# Designing a minibinder against an HTH luxR-type domain protein

A tryptophan in a loop marks one edge of a largely nonpolar site on the target, an HTH luxR-type domain-containing protein from unclassified Candidatus Gastranaerophilales. The binder is a helical miniprotein of 86 residues. All structures and outcomes here are computed predictions, and none has been tested experimentally.

Target sequence, possibly one domain of the protein: MATKLTKREFDILMRACWSDADTANQLNLAPTTVRNYWVALFRKLQVNNKAMAAIKAMRLGLISIYHFII

Starting binder: MKKVKKSELKLSPEQQELFDKSKDPLVPKLVVMYAAGKVQGRAEEVVNLVREMYNSVKAEGKDPELLRKVKKVLEVLEKDYKAANQ

Co-folded model of the target and the binder:
């Protein structure tokens, strides 16, 4: 179970540089929905914030070096 | 989803050294992310994320090697960003 992310969870994680509001606009979601995806990601990655989530994703190979959304 | 091509990425000598010499996959990924941000006009957002990484690792206080790596990456990227935006 650990490190198995849904497609939407990947979409959120790849936007770690974006605010929740901007991410919501890009994905056509409510900001609260984006926050809920982050909560799920924090639980799955066992981290407490976006920065630590991004570190873990990069070290575990969940995000390719050339696929990050900027 | 569009990718930034490797040939479009311009790395400074310090950035290239970080990319080439680190054995931690975190470091080259952050360097490439910053370089892609420069191409797309969003380098500041990347620097902000790396700063948040530094602050989070420092606050946890449990991984001095990671702290050192992130601090070094932040210093190199921040220097480049500030020089480009004078």
């Amino acid at each position: 179970m650990a490190t198995k992310l849904t497609k939407r969870e990947f979409d959120i994680l790849m936007r770690a540089c974006w605010s929740d509001a901007d991410t919501a606009n890009q994905l056509n979601l409510a900001p609260t929905t984006v926050r809920n995806y982050w909560v799920a990601l924090f639980r799955k990655l066992q981290v407490n914030n976006k920065a630590m989530a991004a570190i873990k994703a990069m070290r575990l190979g969940l995000i390719s070096i050339y696929h990050f959304i900027i | 989803m569009k990718k930034v091509k490797k040939s479009e990425l311009k790395l400074s000598p310090e950035q290239q050294e970080l990319f080439d010499k680190s054995k931690d996959p975190l470091v080259p990924k952050l360097v490439v992310m910053y370089a892609a941000g420069k191409v797309q006009g969003r380098a500041e957002e990347v620097v902000n994320l790396v700063r948040e990484m530094y602050n989070s690792v420092k606050a946890e206080g449990k991984d001095p090697e990671l702290l050192r790596k992130v601090k070094k990456v932040l210093e190199v990227l921040e220097k480049d960003y500030k020089a480009a935006n004078q």

Each variant is built on the running best and compared with it. Target residues are marked as such, and all others belong to the binder.

1. L30H and L49A give a large predicted regression from the starting design. L30, in helix 2, lies against target M58, and L49, in helix 3, against target C17 and A51. The variant cannot be placed reliably on the target. Histidine is more polar than leucine and alanine much shorter, so either change could weaken a nonpolar contact.

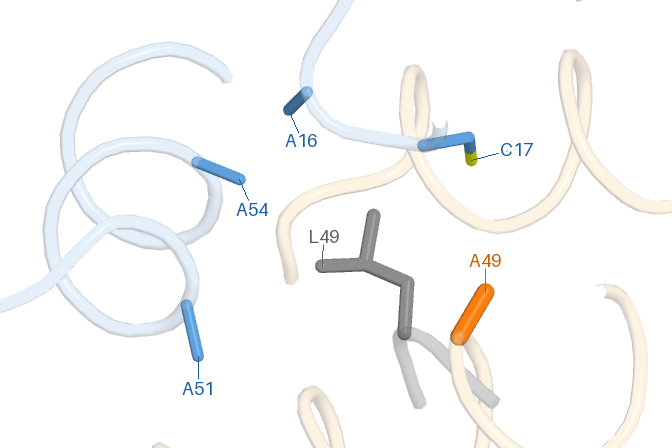
L49A overlaid on the earlier pose near target A16, C17, A51 and A54, with the old side chain gray, the new one orange and target residues blue. The close-ups each come from a single predicted structure, whose polar contacts are dashed; some don't hold up in repeat predictions, and the text doesn't count them.

2. The E45A, E52D variant is predicted to bind more avidly and becomes the running best. Both positions are in helix 3 and only graze the target before and after, 45 at target C17 and 52 at target A51. R42 gains a hydrogen bond to the backbone of target C17. Trimming acidic side chains beside a nonpolar surface may help, though the two effects cannot be separated.

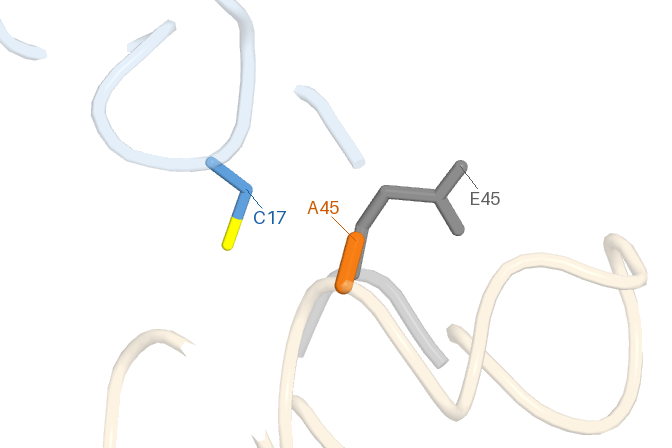
E45A beside target C17.

3. The P25Y, K29Y, L30F, R42L variant is predicted to bind far worse. In helix 2, P25 skims target M58 and R59, and L30 touches target M58. K29 rests on target M58 and I65 and hydrogen-bonds to the target backbone at M58 and I63. No dependable pose emerges for the variant. Three aromatic rings may crowd this face, while leucine at 42 cannot make arginine's hydrogen bond.

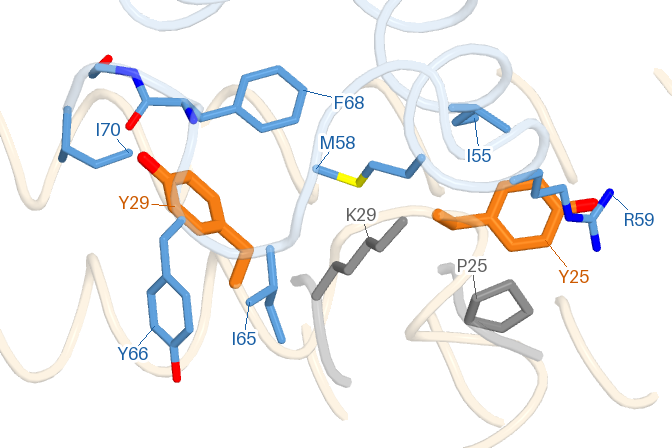
K29Y and P25Y overlaid on the earlier pose near target M58, R59 and I65.

4. Carrying P28G and R42H, the binder is predicted to be weaker than the running best. Position 28, in helix 2, loses its faint contact with target I65. R42, in helix 3, reaches target W18, I70 and the C17 backbone, whereas H42 keeps only target I70, adding a hydrogen bond to its backbone. V32 also leaves target Y66. Histidine's shorter reach could explain the result, as could glycine loosening the helix.

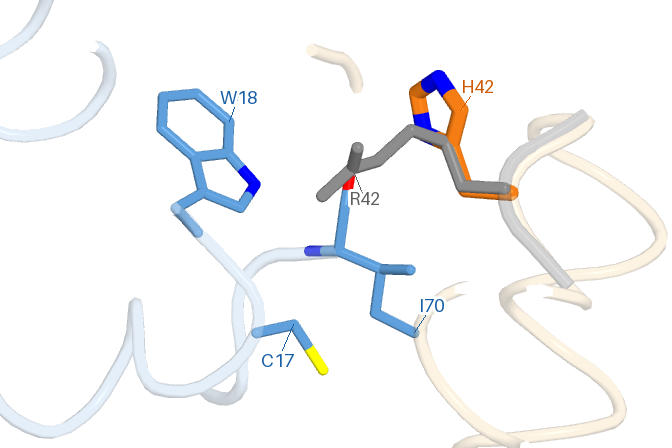
R42H with target C17, W18 and I70.

5. With L11F and K29A, the binder is expected to bind more avidly, and both changes are kept. Loop position 11 has no lasting target contact with either side chain. A29 gives up lysine's backbone hydrogen bonds but still meets target M58 and I65. M33 and M53 now also reach target M58, and L9 reaches target Y66. A small side chain at 29 may let the surfaces settle together, although F11 could contribute from within the binder.

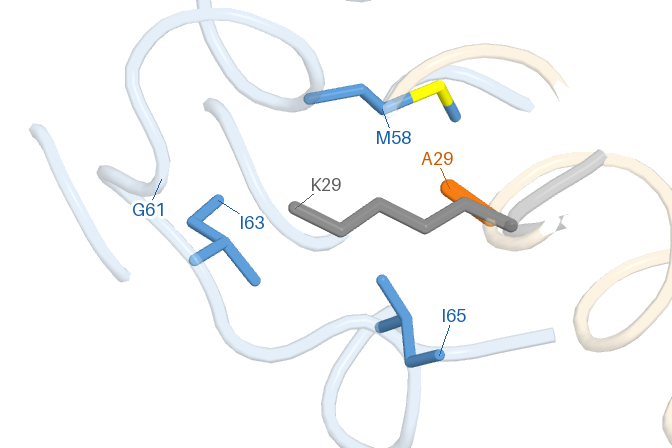
K29A with target M58, G61, I63 and I65.

6. L26N and A45S amount to a large predicted loss for binding. L26, in helix 2, covers target I55 and M58, while A45 just brushes target C17. The variant finds no convincing position on the target. Both replacements are more polar, and asparagine is the likelier problem, since it puts an amide where leucine meets hydrophobic side chains.

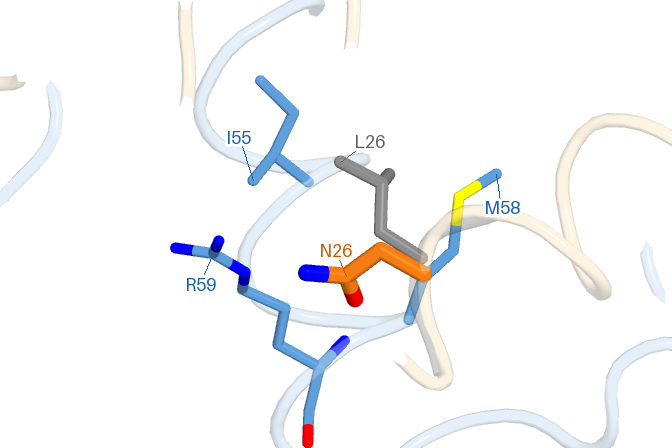
L26N overlaid on the earlier pose near target I55, M58 and R59.

7. For Q40N and V57E, the prediction is a steep regression. Position 40, in helix 2, stays marginal to target I70. V57, in helix 3, sits against target M52, which E57 hardly reaches. L26 picks up target R59, but L9, P25 and A29 lose target Y66, R59 and M58 respectively. A carboxylate is a poor partner for methionine and may shift the whole binder.

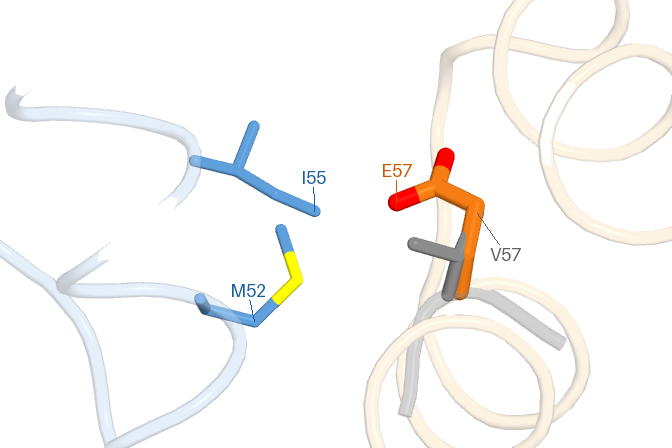
V57E near target M52 and I55.

8. The L9S, A29M, L30M, E60R variant is predicted to bind much less avidly. S9 drops the loop's contact with target Y66, and M30 no longer holds target M58. M29 adds target S64, R60 in helix 3 settles on target M52, and D63 forms a salt bridge with target R59. These gains evidently do not offset the losses, which also include contacts made by M1, K6 and P25. The longer side chain at 29 may displace its neighbor from target M58.

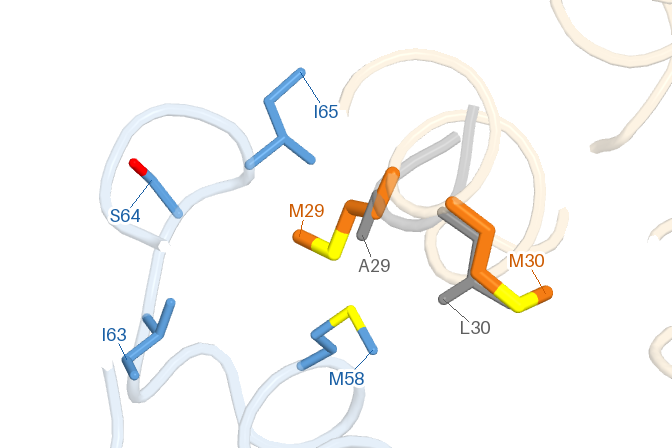
A29M and L30M with target M58, I63, S64 and I65.

9. The D24K, P25Q, M53N, S56H variant binds far worse in the prediction. Loop residue D24 forms a salt bridge with target R59, which P25 also touches. In helix 3, M53 spans target A51, A54, I55 and M58, and S56 hydrogen-bonds to target N49 while touching target M52. The variant's placement is uncertain. Like charges at 24 and target R59, a polar residue at 53 and a ring at 56 are all plausible causes.

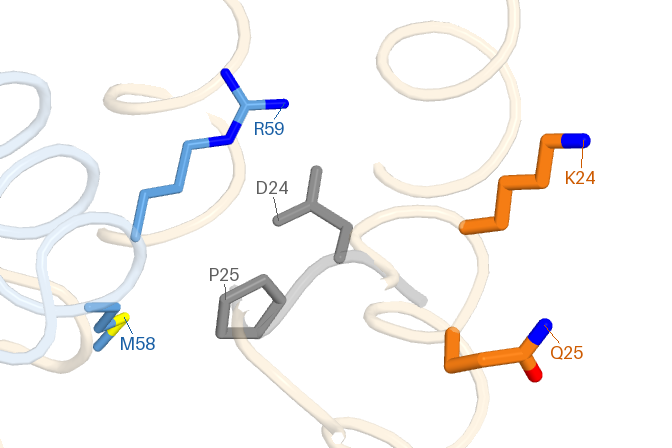
P25Q and D24K overlaid on the earlier pose near target M58 and R59.

10. Carrying V46S and E60V, the binder is expected to be much weaker. V46, in helix 3, rests on target I70, whereas S46 merely grazes target C17. Position 60 loses its slight contact with target M52, and M33 and M53 both leave target M58. Serine's small, polar side chain probably leaves the nonpolar surface less well filled.

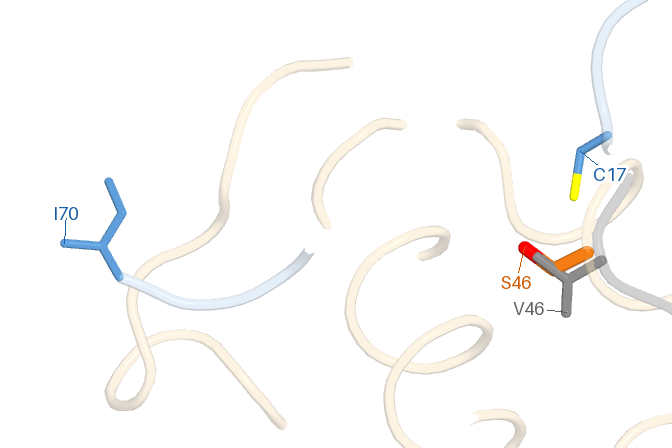
V46S with target C17 and I70.

11. With Q40F, R42M, D52Y and L66M, predicted binding falls sharply. R42 lies on target W18 and I70, and L66, in helix 4, on target R59, while Q40 and D52 are peripheral. The resulting pose is too uncertain to interpret. Methionine lacks the positive charge that can favor a tryptophan ring, and the two new aromatic side chains may not fit.

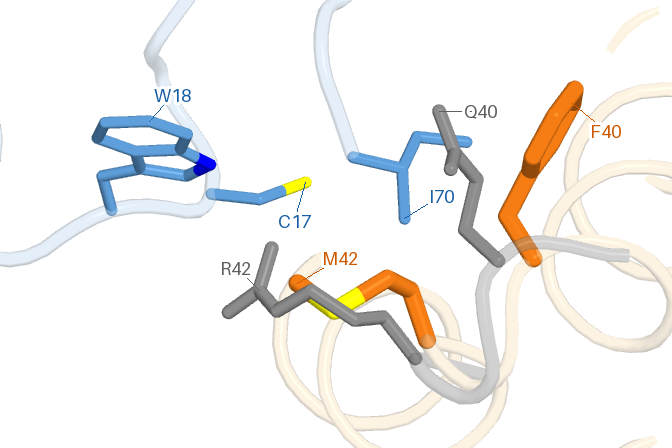
R42M and Q40F near target C17, W18 and I70.

12. L30R and Q40S come out as a heavy loss for predicted binding. No reliable complex is modelled. Q40 only skims target I70, so suspicion falls on R30, which brings a charge to the spot where leucine meets target M58.

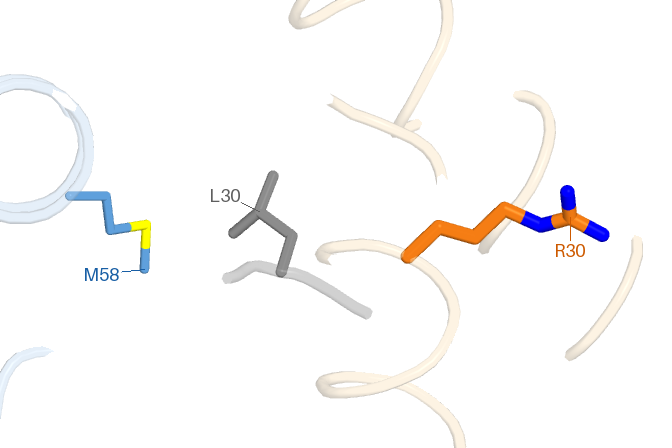
L30R overlaid on the earlier pose beside target M58.

13. K6L and K72T bring a large computed regression. Loop position 6 touches target Y66 with either side chain, and position 72, in helix 4, has no steady target contact. Elsewhere L9 loses target Y66 and M53 loses target M58. The contacts do not explain so large a drop.

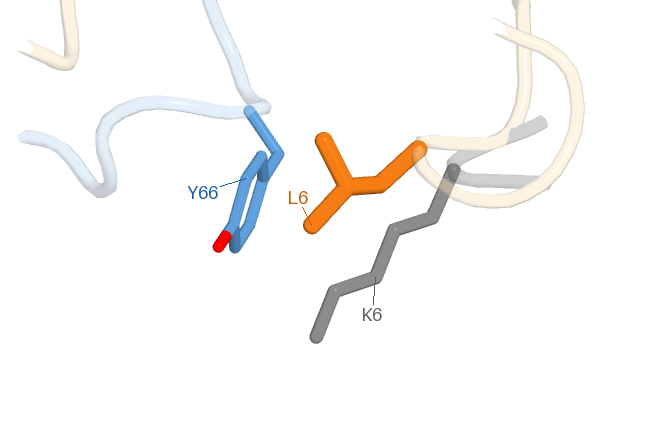
K6L beside target Y66.

14. The K3P, P13K, S22A, G37L variant is predicted to bind more avidly and becomes the running best. K3 has no steady contact by this stage, but P3 nestles against target I69 and I70. Neighboring V4 gains backbone-to-backbone hydrogen bonds with target F68 and I70. M1 moves from target I69 to target M14, and K6 and L9 release target Y66. L37, in helix 2, lightly touches target C17 and W18, while positions 13 and 22 stay off the target. Proline may stiffen the binder's N-terminus for pairing with the target's tail, but no variant isolates it.

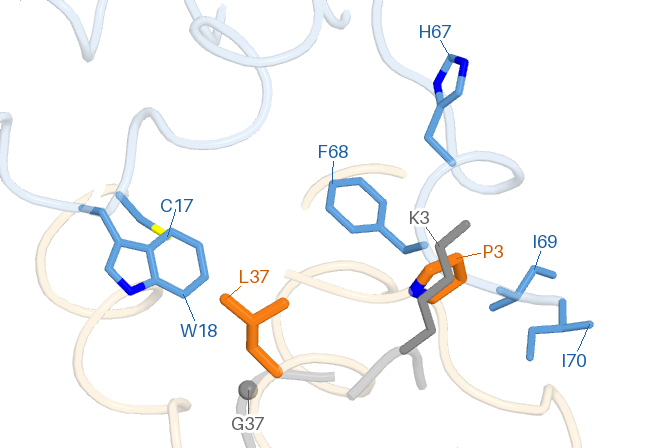
K3P and G37L with target C17, W18, F68, I69 and I70.

15. The P3W, M53W variant is modelled as binding far worse. W3 keeps target I70 but loses target I69. W53 retains target I55 and trades target A51 and A54 for target M52. L26, M33 and R42 gain contacts, while D24 and P25 stop packing against target R59 and A29 leaves target M58. Tryptophan may be too bulky for the space that methionine fills over the target's alanines.

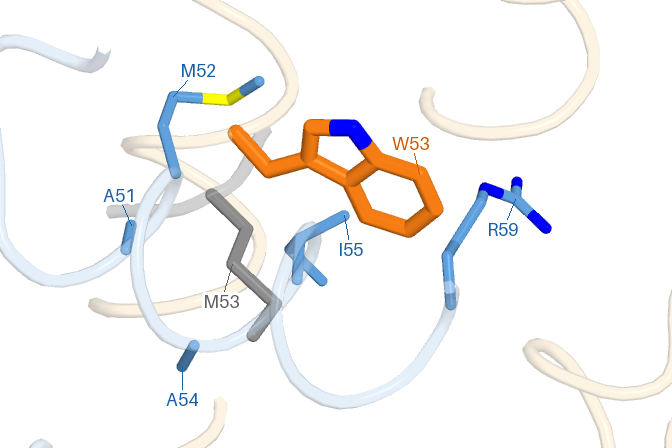
M53W with target A51, M52, A54, I55 and R59.

16. Carrying K6D, P25K, L37M and D52E, the binder is predicted to be far weaker. K6, L37 and D52 make only glancing contacts, but P25 lies against target R59. The variant has no well-defined pose. Lysine at 25 could repel that arginine, and it removes a proline that may help start helix 2.

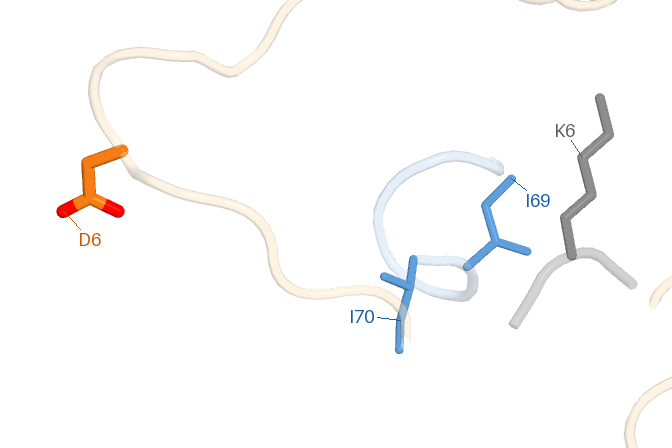
K6D overlaid on the earlier pose near target I69 and I70.

17. With K6N, P25Y, L49M and E60I, the binder is expected to bind much less avidly. L49 fits against target A16, C17 and A51, P25 meets target R59, and K6 and E60 are marginal. Again the placement is unreliable. Methionine may not reproduce leucine's branched shape, though P25Y, shared with variant 3, is also suspect.

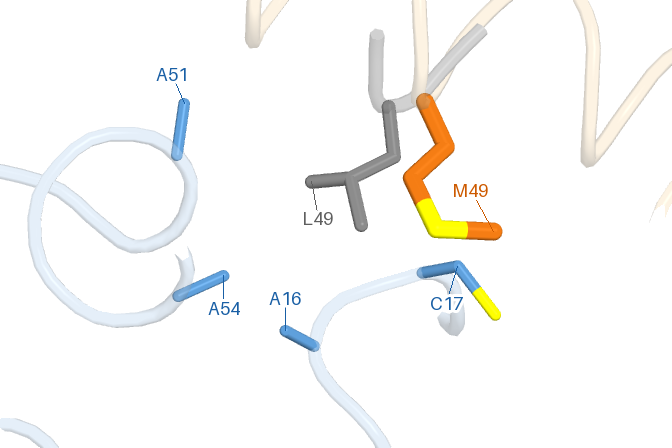
L49M overlaid on the earlier pose near target A16, C17, A51 and A54.

The best design overall is variant 14, carrying K3P, L11F, P13K, S22A, K29A, G37L, E45A and E52D. It is predicted to bind far better than the starting design, with a confidently modelled interface.

Final binder: MKPVKKSELKFSKEQQELFDKAKDPLVPALVVMYAALKVQGRAEAVVNLVRDMYNSVKAEGKDPELLRKVKKVLEVLEKDYKAANQ

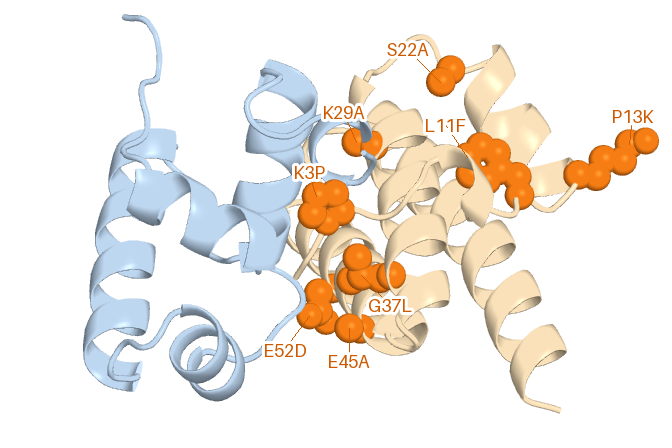
The whole final complex, with the target pale blue, the binder pale orange and side chains that differ from the start as orange spheres.

Every variant combines changes, so preferences at single positions are inferences. The predictions favor a closely fitting nonpolar face on helices 2 and 3. Leucines at 26 and 30 and a small alanine at 29 surround target M58, and V32 and M33 cover target I65, C17 and F68. L49 and M53 fill the surface around target A51, V57 meets target M52, and position 46 fares better in designs that keep valine.

At the edges, the predictions favor acidic D24 and compact P25 by target R59, small S56 bonding to target N49, and long, basic R42 on target W18. They also favor shorter side chains than glutamate at 45 and 52, and an N-terminus, with proline at 3, whose backbone pairs with target F68 and I70. They disfavor polar or charged replacements in the nonpolar face, aromatic bulk at 25, 29, 30 or 53, and added positive charge beside target R59.